Researcher: The target is an Ohr family peroxiredoxin from Lentibacillus, possibly just one domain of it: MSEVLVTSKAIAAYGSDGHVRSADGLIDLNLVDSIRSNEGSGADPEQLFAAAYAACFDGALQLAAKKKKESIDSETTVEVRLYKDTDYGGYKITVHLDVRIEGVNPEEAEELASKAYQICPYSKATRGNITVTLNPMAVEKPS

The starting design is a 63-residue minibinder: GSSSSMSEKQMEALMALAEVAMARYVRGNPNGEEMFRKFMKKLSKGFEEFEKEQKEVEEEEKS

This is the structural model for those sequences.
Amino acid sequence: MSEVLVTSKAIAAYGSDGHVRSADGLIDLNLVDSIRSNEGSGADPEQLFAAAYAACFDGALQLAAKKKKESIDSETTVEVRLYKDTDYGGYKITVHLDVRIEGVNPEEAEELASKAYQICPYSKATRGNITVTLNPMAVEKPS
Amino acid sequence: GSSSSMSEKQMEALMALAEVAMARYVRGNPNGEEMFRKFMKKLSKGFEEFEKEQKEVEEEEKS
């Protein structure tokens, strides 16, 4: 019997059938290596990072709005680009966030996104190492 | 709760995904192991701070 994880830790293996799982089963994905193979169906590490960052940033954005006693509808899209690191070897990434916020004007969208960037755990972890660009967009609420 | 709440399990899952994803980017870099440890330490501290702020907001909503 596998040990029960106290935290929601993920375990990955990149063998012939690469996979990542969390102990609670909420993450259960095939893995592929987009650099070396395009065979098989699954997620690659760039997709995992992008998805996690998007969820984290959108949560931070909602928290920033709640602190201002505002209710917003938002959608955060993250693009991760993978590059060879020709200076040090290995790989590096850049990250771009497109953040759509309904119910605010452009200045409010920039303020909320800036605050979200300050409090988002992923933004704090990437700061100073991984280039992250942020594009907040105010969208008129449908009436 | 609120659709804007991030549960402890969600925060732990995001930490785990970062660990898996970041391993590729540090391999082959002379300072990669230190980069990875620093990234994960900052991420963990960031989630601790986020949880505290989220709890403060939730208490304000109740009062």

What does the site look like?

Modeller: The structures here are computed, and so is every verdict on binding; nothing is measured. The binder lays two helices across a largely nonpolar surface. Its first helix covers target F49, A52 and Y122 and reaches toward D33, E46 and Y91. Its second crosses target P121 to T126 and continues past L63, K66 and K67.

Researcher: The first round makes E53D, in the binder's second helix. What happens?

Modeller: It is predicted to be harmless, with no real gain. Binder E53 forms a salt bridge with target K67, and the shorter aspartate keeps that bridge and also rests against the lysine. Either acid seems to serve, and the starting design remains the best design so far.

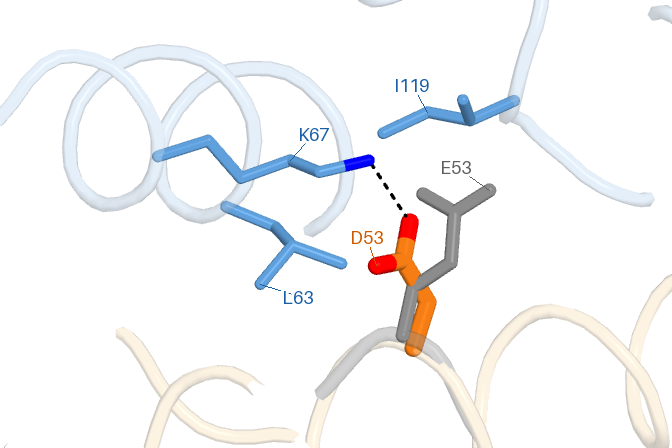
E53D beside target L63, K67 and I119, with the old side chain gray, the new one orange and target residues blue, as in all the close-ups. In every panel, a dashed line is a polar contact in that particular model; some don't hold up in repeat predictions, and the text doesn't count them.

Researcher: What about E12K/R24Q, both in the first helix?

Modeller: The pair is computed to be unfavorable and is dropped. Binder R24 makes salt bridges with target D33 and E46, whereas neutral glutamine keeps only the packing on P45. Binder E12 lies against target S8, which lysine merely grazes. Losing the charge pairing is a plausible cause, but this round cannot separate the substitutions.

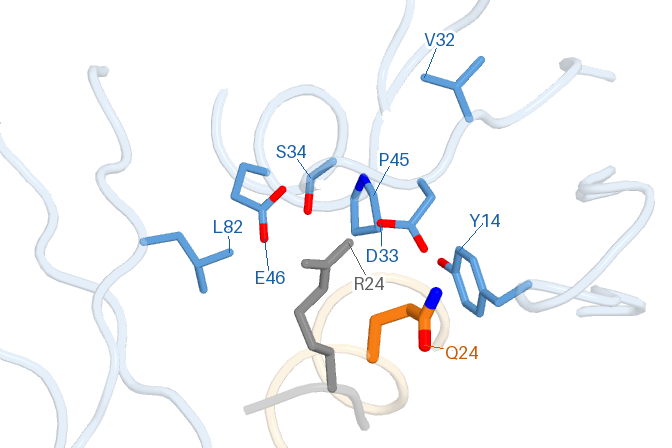
R24Q with nearby target residues, including D33, P45 and E46.

Researcher: And Y25K/F47Y, one in each helix?

Modeller: This is predicted to be very harmful, leaving no reliable bound arrangement, so neither is kept. Binder Y25 hydrogen-bonds to target E46 and packs against L82, Y91 and I93, while binder F47 sits on target C56, P121 and Y122. Lysine trades a ring for a charge in a nonpolar patch, and tyrosine adds a hydroxyl that may lack room or a partner. Either could be responsible.

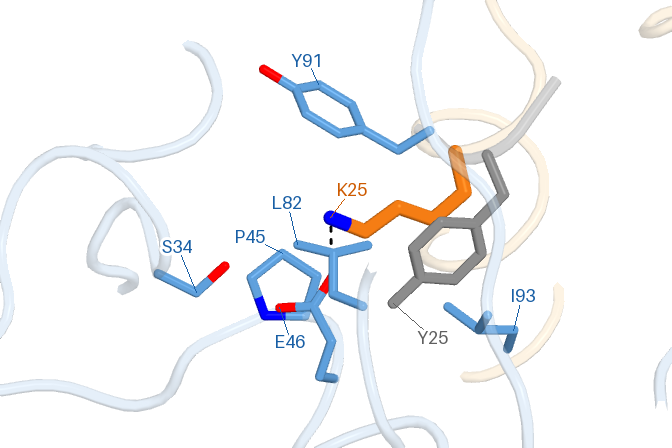
Y25K among target residues including E46, L82, Y91 and I93.

Researcher: How does G46S/E60Q, in the second helix, fare?

Modeller: It comes out as unfavorable in the predictions and is set aside. Binder G46 only brushes target P121 and K124, and serine packs against both. Binder K42 also gains a hydrogen bond to the target K124 backbone. Meanwhile, Q60 loses the faint contact that E60 has with target K69. These contacts do not readily explain the decline.

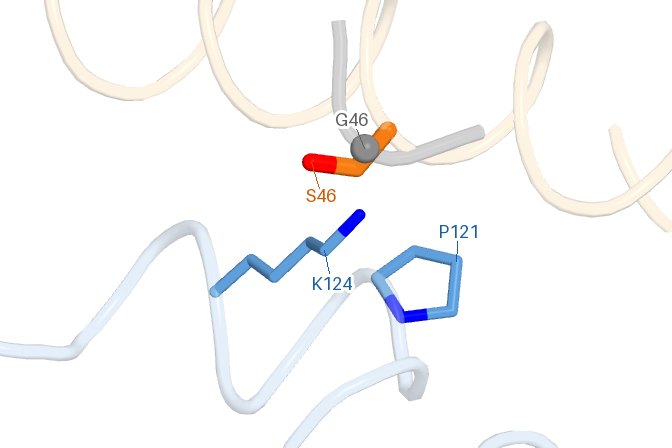
G46S next to target P121 and K124.

Researcher: What does A18K do in the first helix?

Modeller: On its own it is predicted to be severely harmful, and it is discarded. Binder A18 lies against target Y122 and hydrogen-bonds to it through the backbone. With lysine, no dependable complex emerges. I infer that this close approach leaves little room for a long side chain.

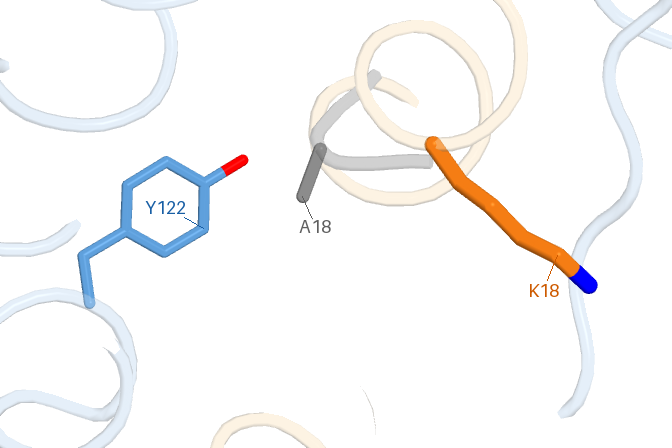
A18K beside target Y122.

Researcher: And S5Q, in the binder's opening loop?

Modeller: The prediction is harmless but no better, so the starting design stands. Serine and glutamine both just skim target K66. Elsewhere, binder K9 and L17 pick up contacts with target D24 and V20, while binder E12 loses target S8. Neither polar side chain seems to contribute much here.

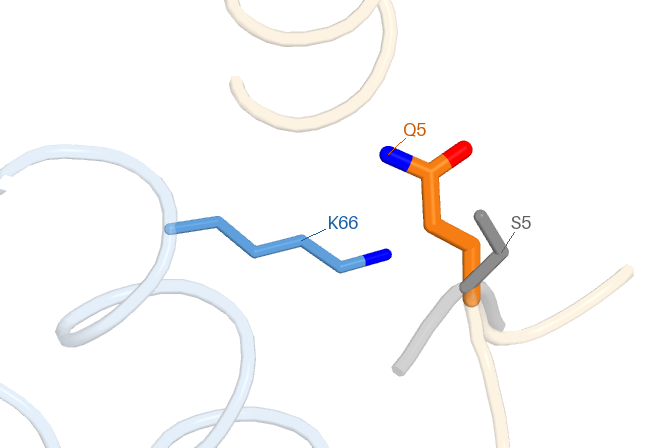
S5Q near target K66.

Researcher: What comes of A21I, in the first helix?

Modeller: It is computed to be unfavorable, and alanine stays. Binder A21 rests on target F49, and isoleucine touches both L48 and F49. However, binder L17 loses target I27, binder F39 loses target F49, and binder V57 loses target K67. The branched side chain may act as a wedge, gaining contact locally while unseating both helices.

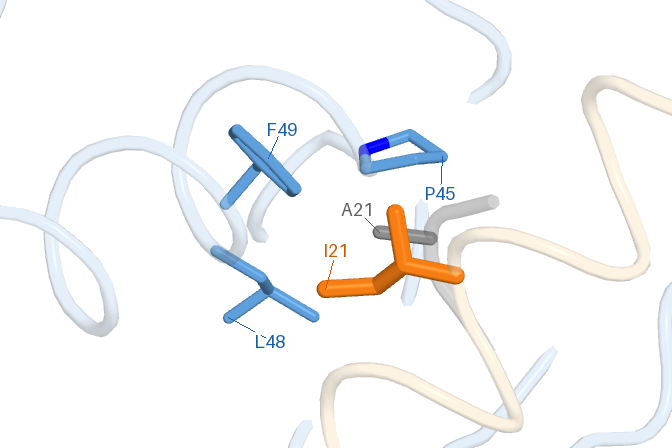
A21I with target P45, L48 and F49.

Researcher: How about E12M/F47W?

Modeller: Together they are predicted to be harmful, and they are not adopted. Binder F47 spans target C56, P121 and Y122, but tryptophan retains only P121. Methionine at binder position 12 hardly reaches target S8, and binder V20 loses target A12. The larger ring may fit poorly, although its effect is not isolated.

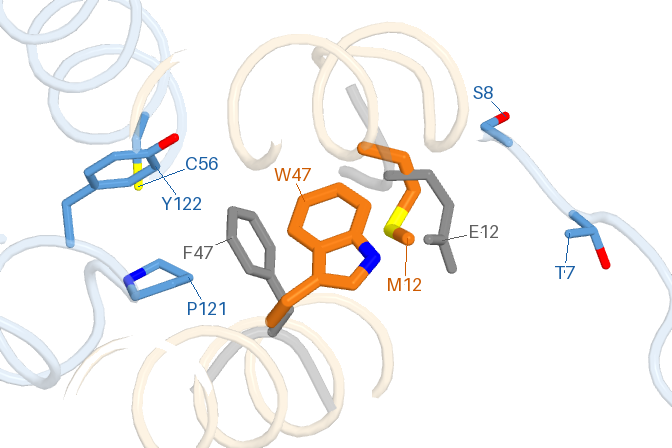
F47W and E12M with target T7, S8, C56, P121 and Y122.

Researcher: What about G28L, at the end of the first helix?

Modeller: G28L is computed to be favorable and gives the new best design so far. Glycine only skirts target Y88, G89 and G90, whereas leucine packs against the Y91 ring. Neighboring binder N29 now lies on target G90 and hydrogen-bonds to the Y91 backbone. Binder V20 gains target V20, though binder M22 loses target I130. Leucine probably fills vacant space and helps settle the following loop against the target strand.

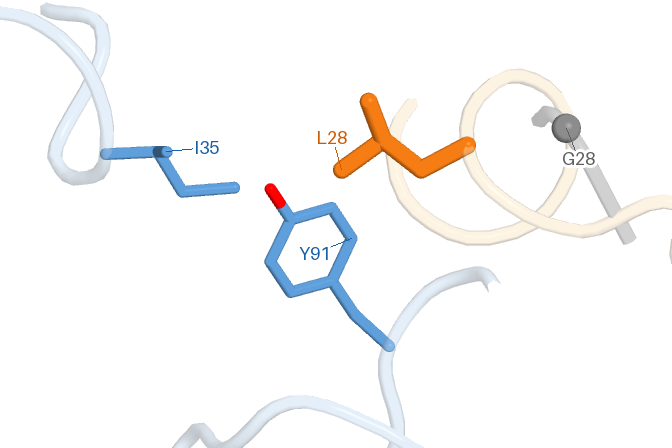
G28L with target I35 and Y91, the old binder laid onto the new pose.

Researcher: With L28 in place, what does A13P/A18M do?

Modeller: The predicted effect is strongly harmful, so both alanines stay. Proline at binder position 13, like alanine, barely reaches target I27, and it also grazes L26. Within a helix, proline removes a backbone hydrogen-bond donor and can cause a kink. Binder M18 packs on target F49 and Y122 but loses the backbone hydrogen bond to Y122. That fits the crowding inferred from A18K, though proline could share the blame.

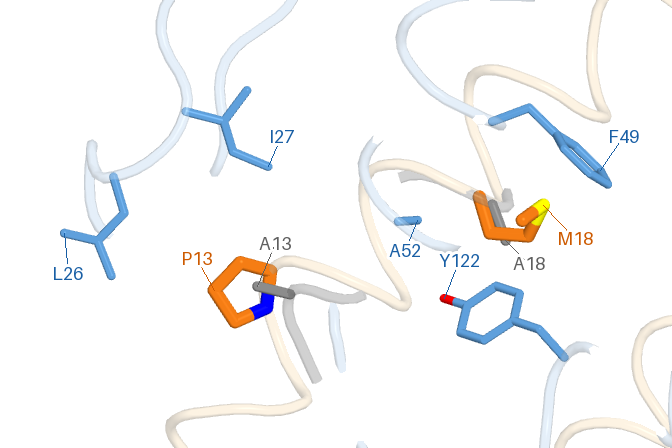
A18M and A13P with target L26, I27, F49, A52 and Y122.

Researcher: And L43H, in the second helix?

Modeller: It is computed to be highly unfavorable, and leucine is retained. Binder L43 nestles against target P121, Y122 and A125, and histidine yields no trustworthy placement of the binder. A flat, polar ring is probably a poor match for this nonpolar surface.

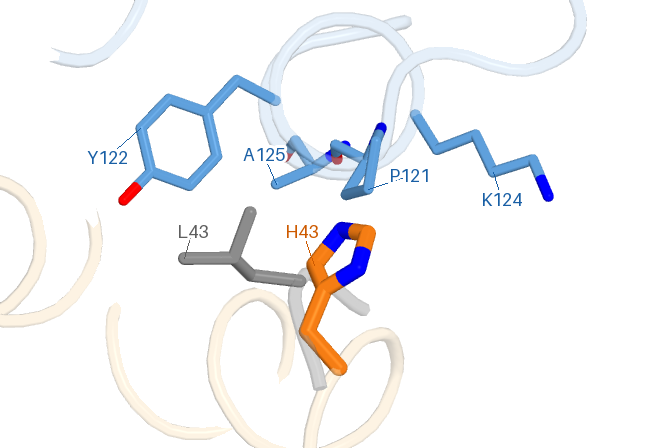
L43H beside target P121, Y122, K124 and A125.

Researcher: What is the result for V20F/N29R?

Modeller: They are predicted to be very harmful as a pair and are not carried forward. In the first helix, binder V20 contacts target A10 and V20, while phenylalanine touches A12 instead. In the loop, arginine forms a salt bridge with target D85 but gives up asparagine's packing on G90 and Y91 and its hydrogen bond to the Y91 backbone. The new bridge does not appear to offset the losses, whichever matters more.

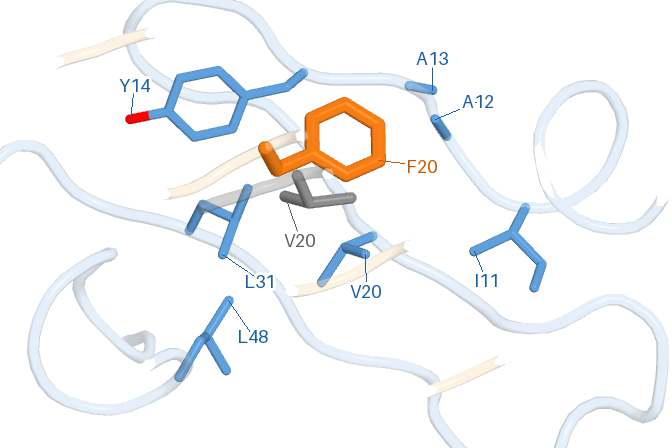
V20F among target residues including A12, Y14, V20, L31 and L48.

Researcher: What about E51K, in the second helix?

Modeller: It is predicted to be helpful and joins G28L in the best design so far. Neither glutamate nor lysine has a lasting contact with the target, so contacts do not explain the gain. The charge reversal might ease repulsion within this glutamate-rich helix, but that is conjecture.

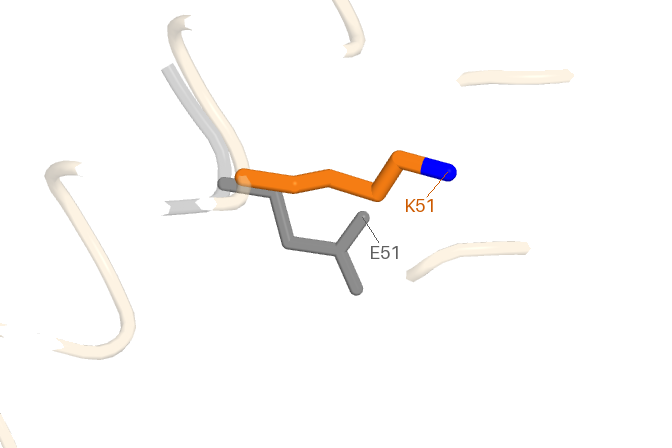
E51K, with no target residue close enough to be drawn.

Researcher: How does S5V/A13L compare with that design?

Modeller: It is computed to be favorable, and both substitutions enter the best design so far. Where binder S5 only skims target K66, valine packs against Q62 and L63. Binder A13 contacts target I27 in the preceding design, and leucine keeps that contact with a larger nonpolar side chain. Binder R24 also gains packing on target Y14. Better nonpolar coverage is a reasonable inference, but neither substitution can take the credit alone.

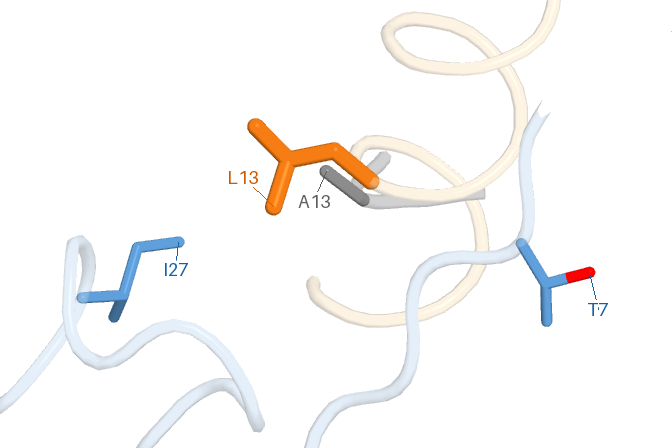
A13L with target T7 and I27.

Researcher: And E12K/A16E, in the first helix?

Modeller: These are predicted to be harmless, without improving matters, so they are left out. Binder E12 loses its hydrogen bond to the target S8 backbone, and position 16 loses a faint contact with target A10. Neither new residue engages the target steadily. Binder A21 and R24 also lose packing on target P45 and Y14, respectively. This edge seems tolerant, which points toward R24Q as the problem in round two, although the surrounding sequence differs.

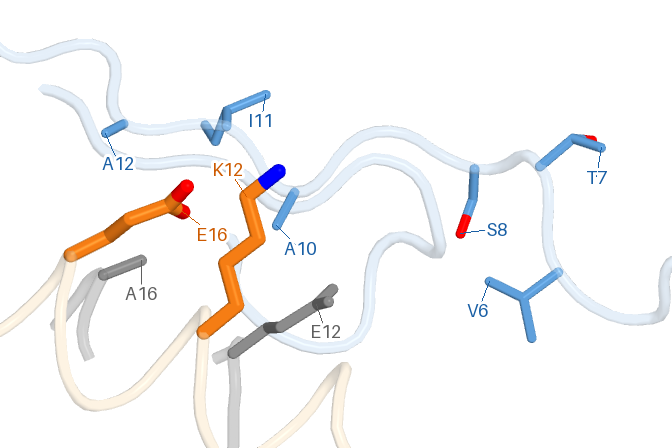
A16E and E12K near target residues including S8, A10 and A12.

Researcher: What does F39W do in the second helix?

Modeller: It is computed to be strongly unfavorable and is rejected. Binder F39 packs against target F49, A125 and T126. Tryptophan makes only glancing contact with A125, N129 and I130, and binder A21 loses target P45. The larger ring seems unable to occupy the space phenylalanine fills.

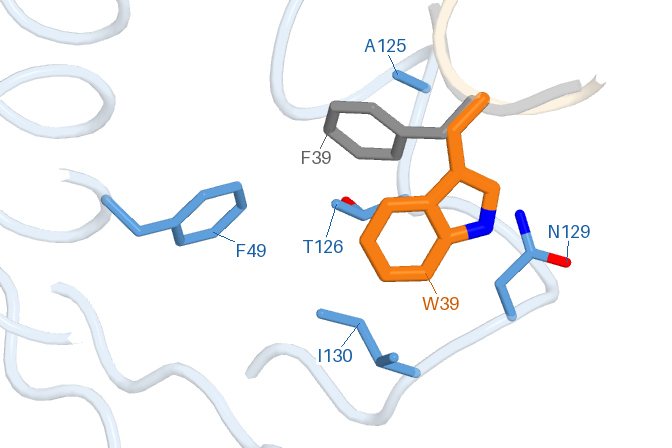
F39W with target F49, A125, T126, N129 and I130.

Researcher: Which design is best overall?

Modeller: The one carrying S5V/A13L/G28L/E51K. It is predicted to be far more favorable than the start, with a confidently modelled interface. Its sequence is: GSSSVMSEKQMELLMALAEVAMARYVRLNPNGEEMFRKFMKKLSKGFEEFKKEQKEVEEEEKS

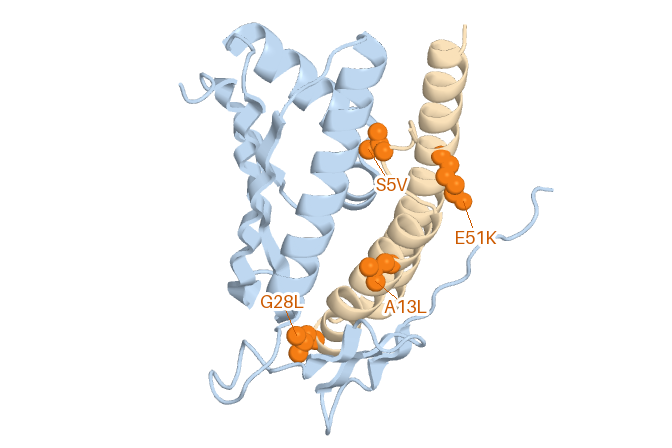
The whole final complex, with the target pale blue, the binder pale orange and the side chains that differ from the start as orange spheres.

Researcher: So what does this target want from a binder?

Modeller: The predictions favor a closely fitted nonpolar core: small alanines at binder positions 18 and 21 against target Y122 and F49, phenylalanine at 39, and leucine at 43. Binder F47 and Y25 also look worth keeping, though each is changed only within a pair. Binder L14, L17, M22, F50 and V57 add packing but are untested.

Around that core, the predictions favor leucine at binder position 28 against target Y91, and V5 with L13 against target L63 and I27. They also favor K51, for unclear reasons. The modelled polar anchors are binder R24 with target D33 and E46, binder N29 with the target Y91 backbone, and an acid at binder position 53 with target K67.

They disfavor extra bulk at binder positions 18, 21 and 39 and a polar ring at 43. Less certainly, they argue against bigger rings at 20 and 47, lysine at 25 and proline in the first helix. Added hydrophobic bulk is predicted to pay where there is room at the margins, while the center favors the shapes already there.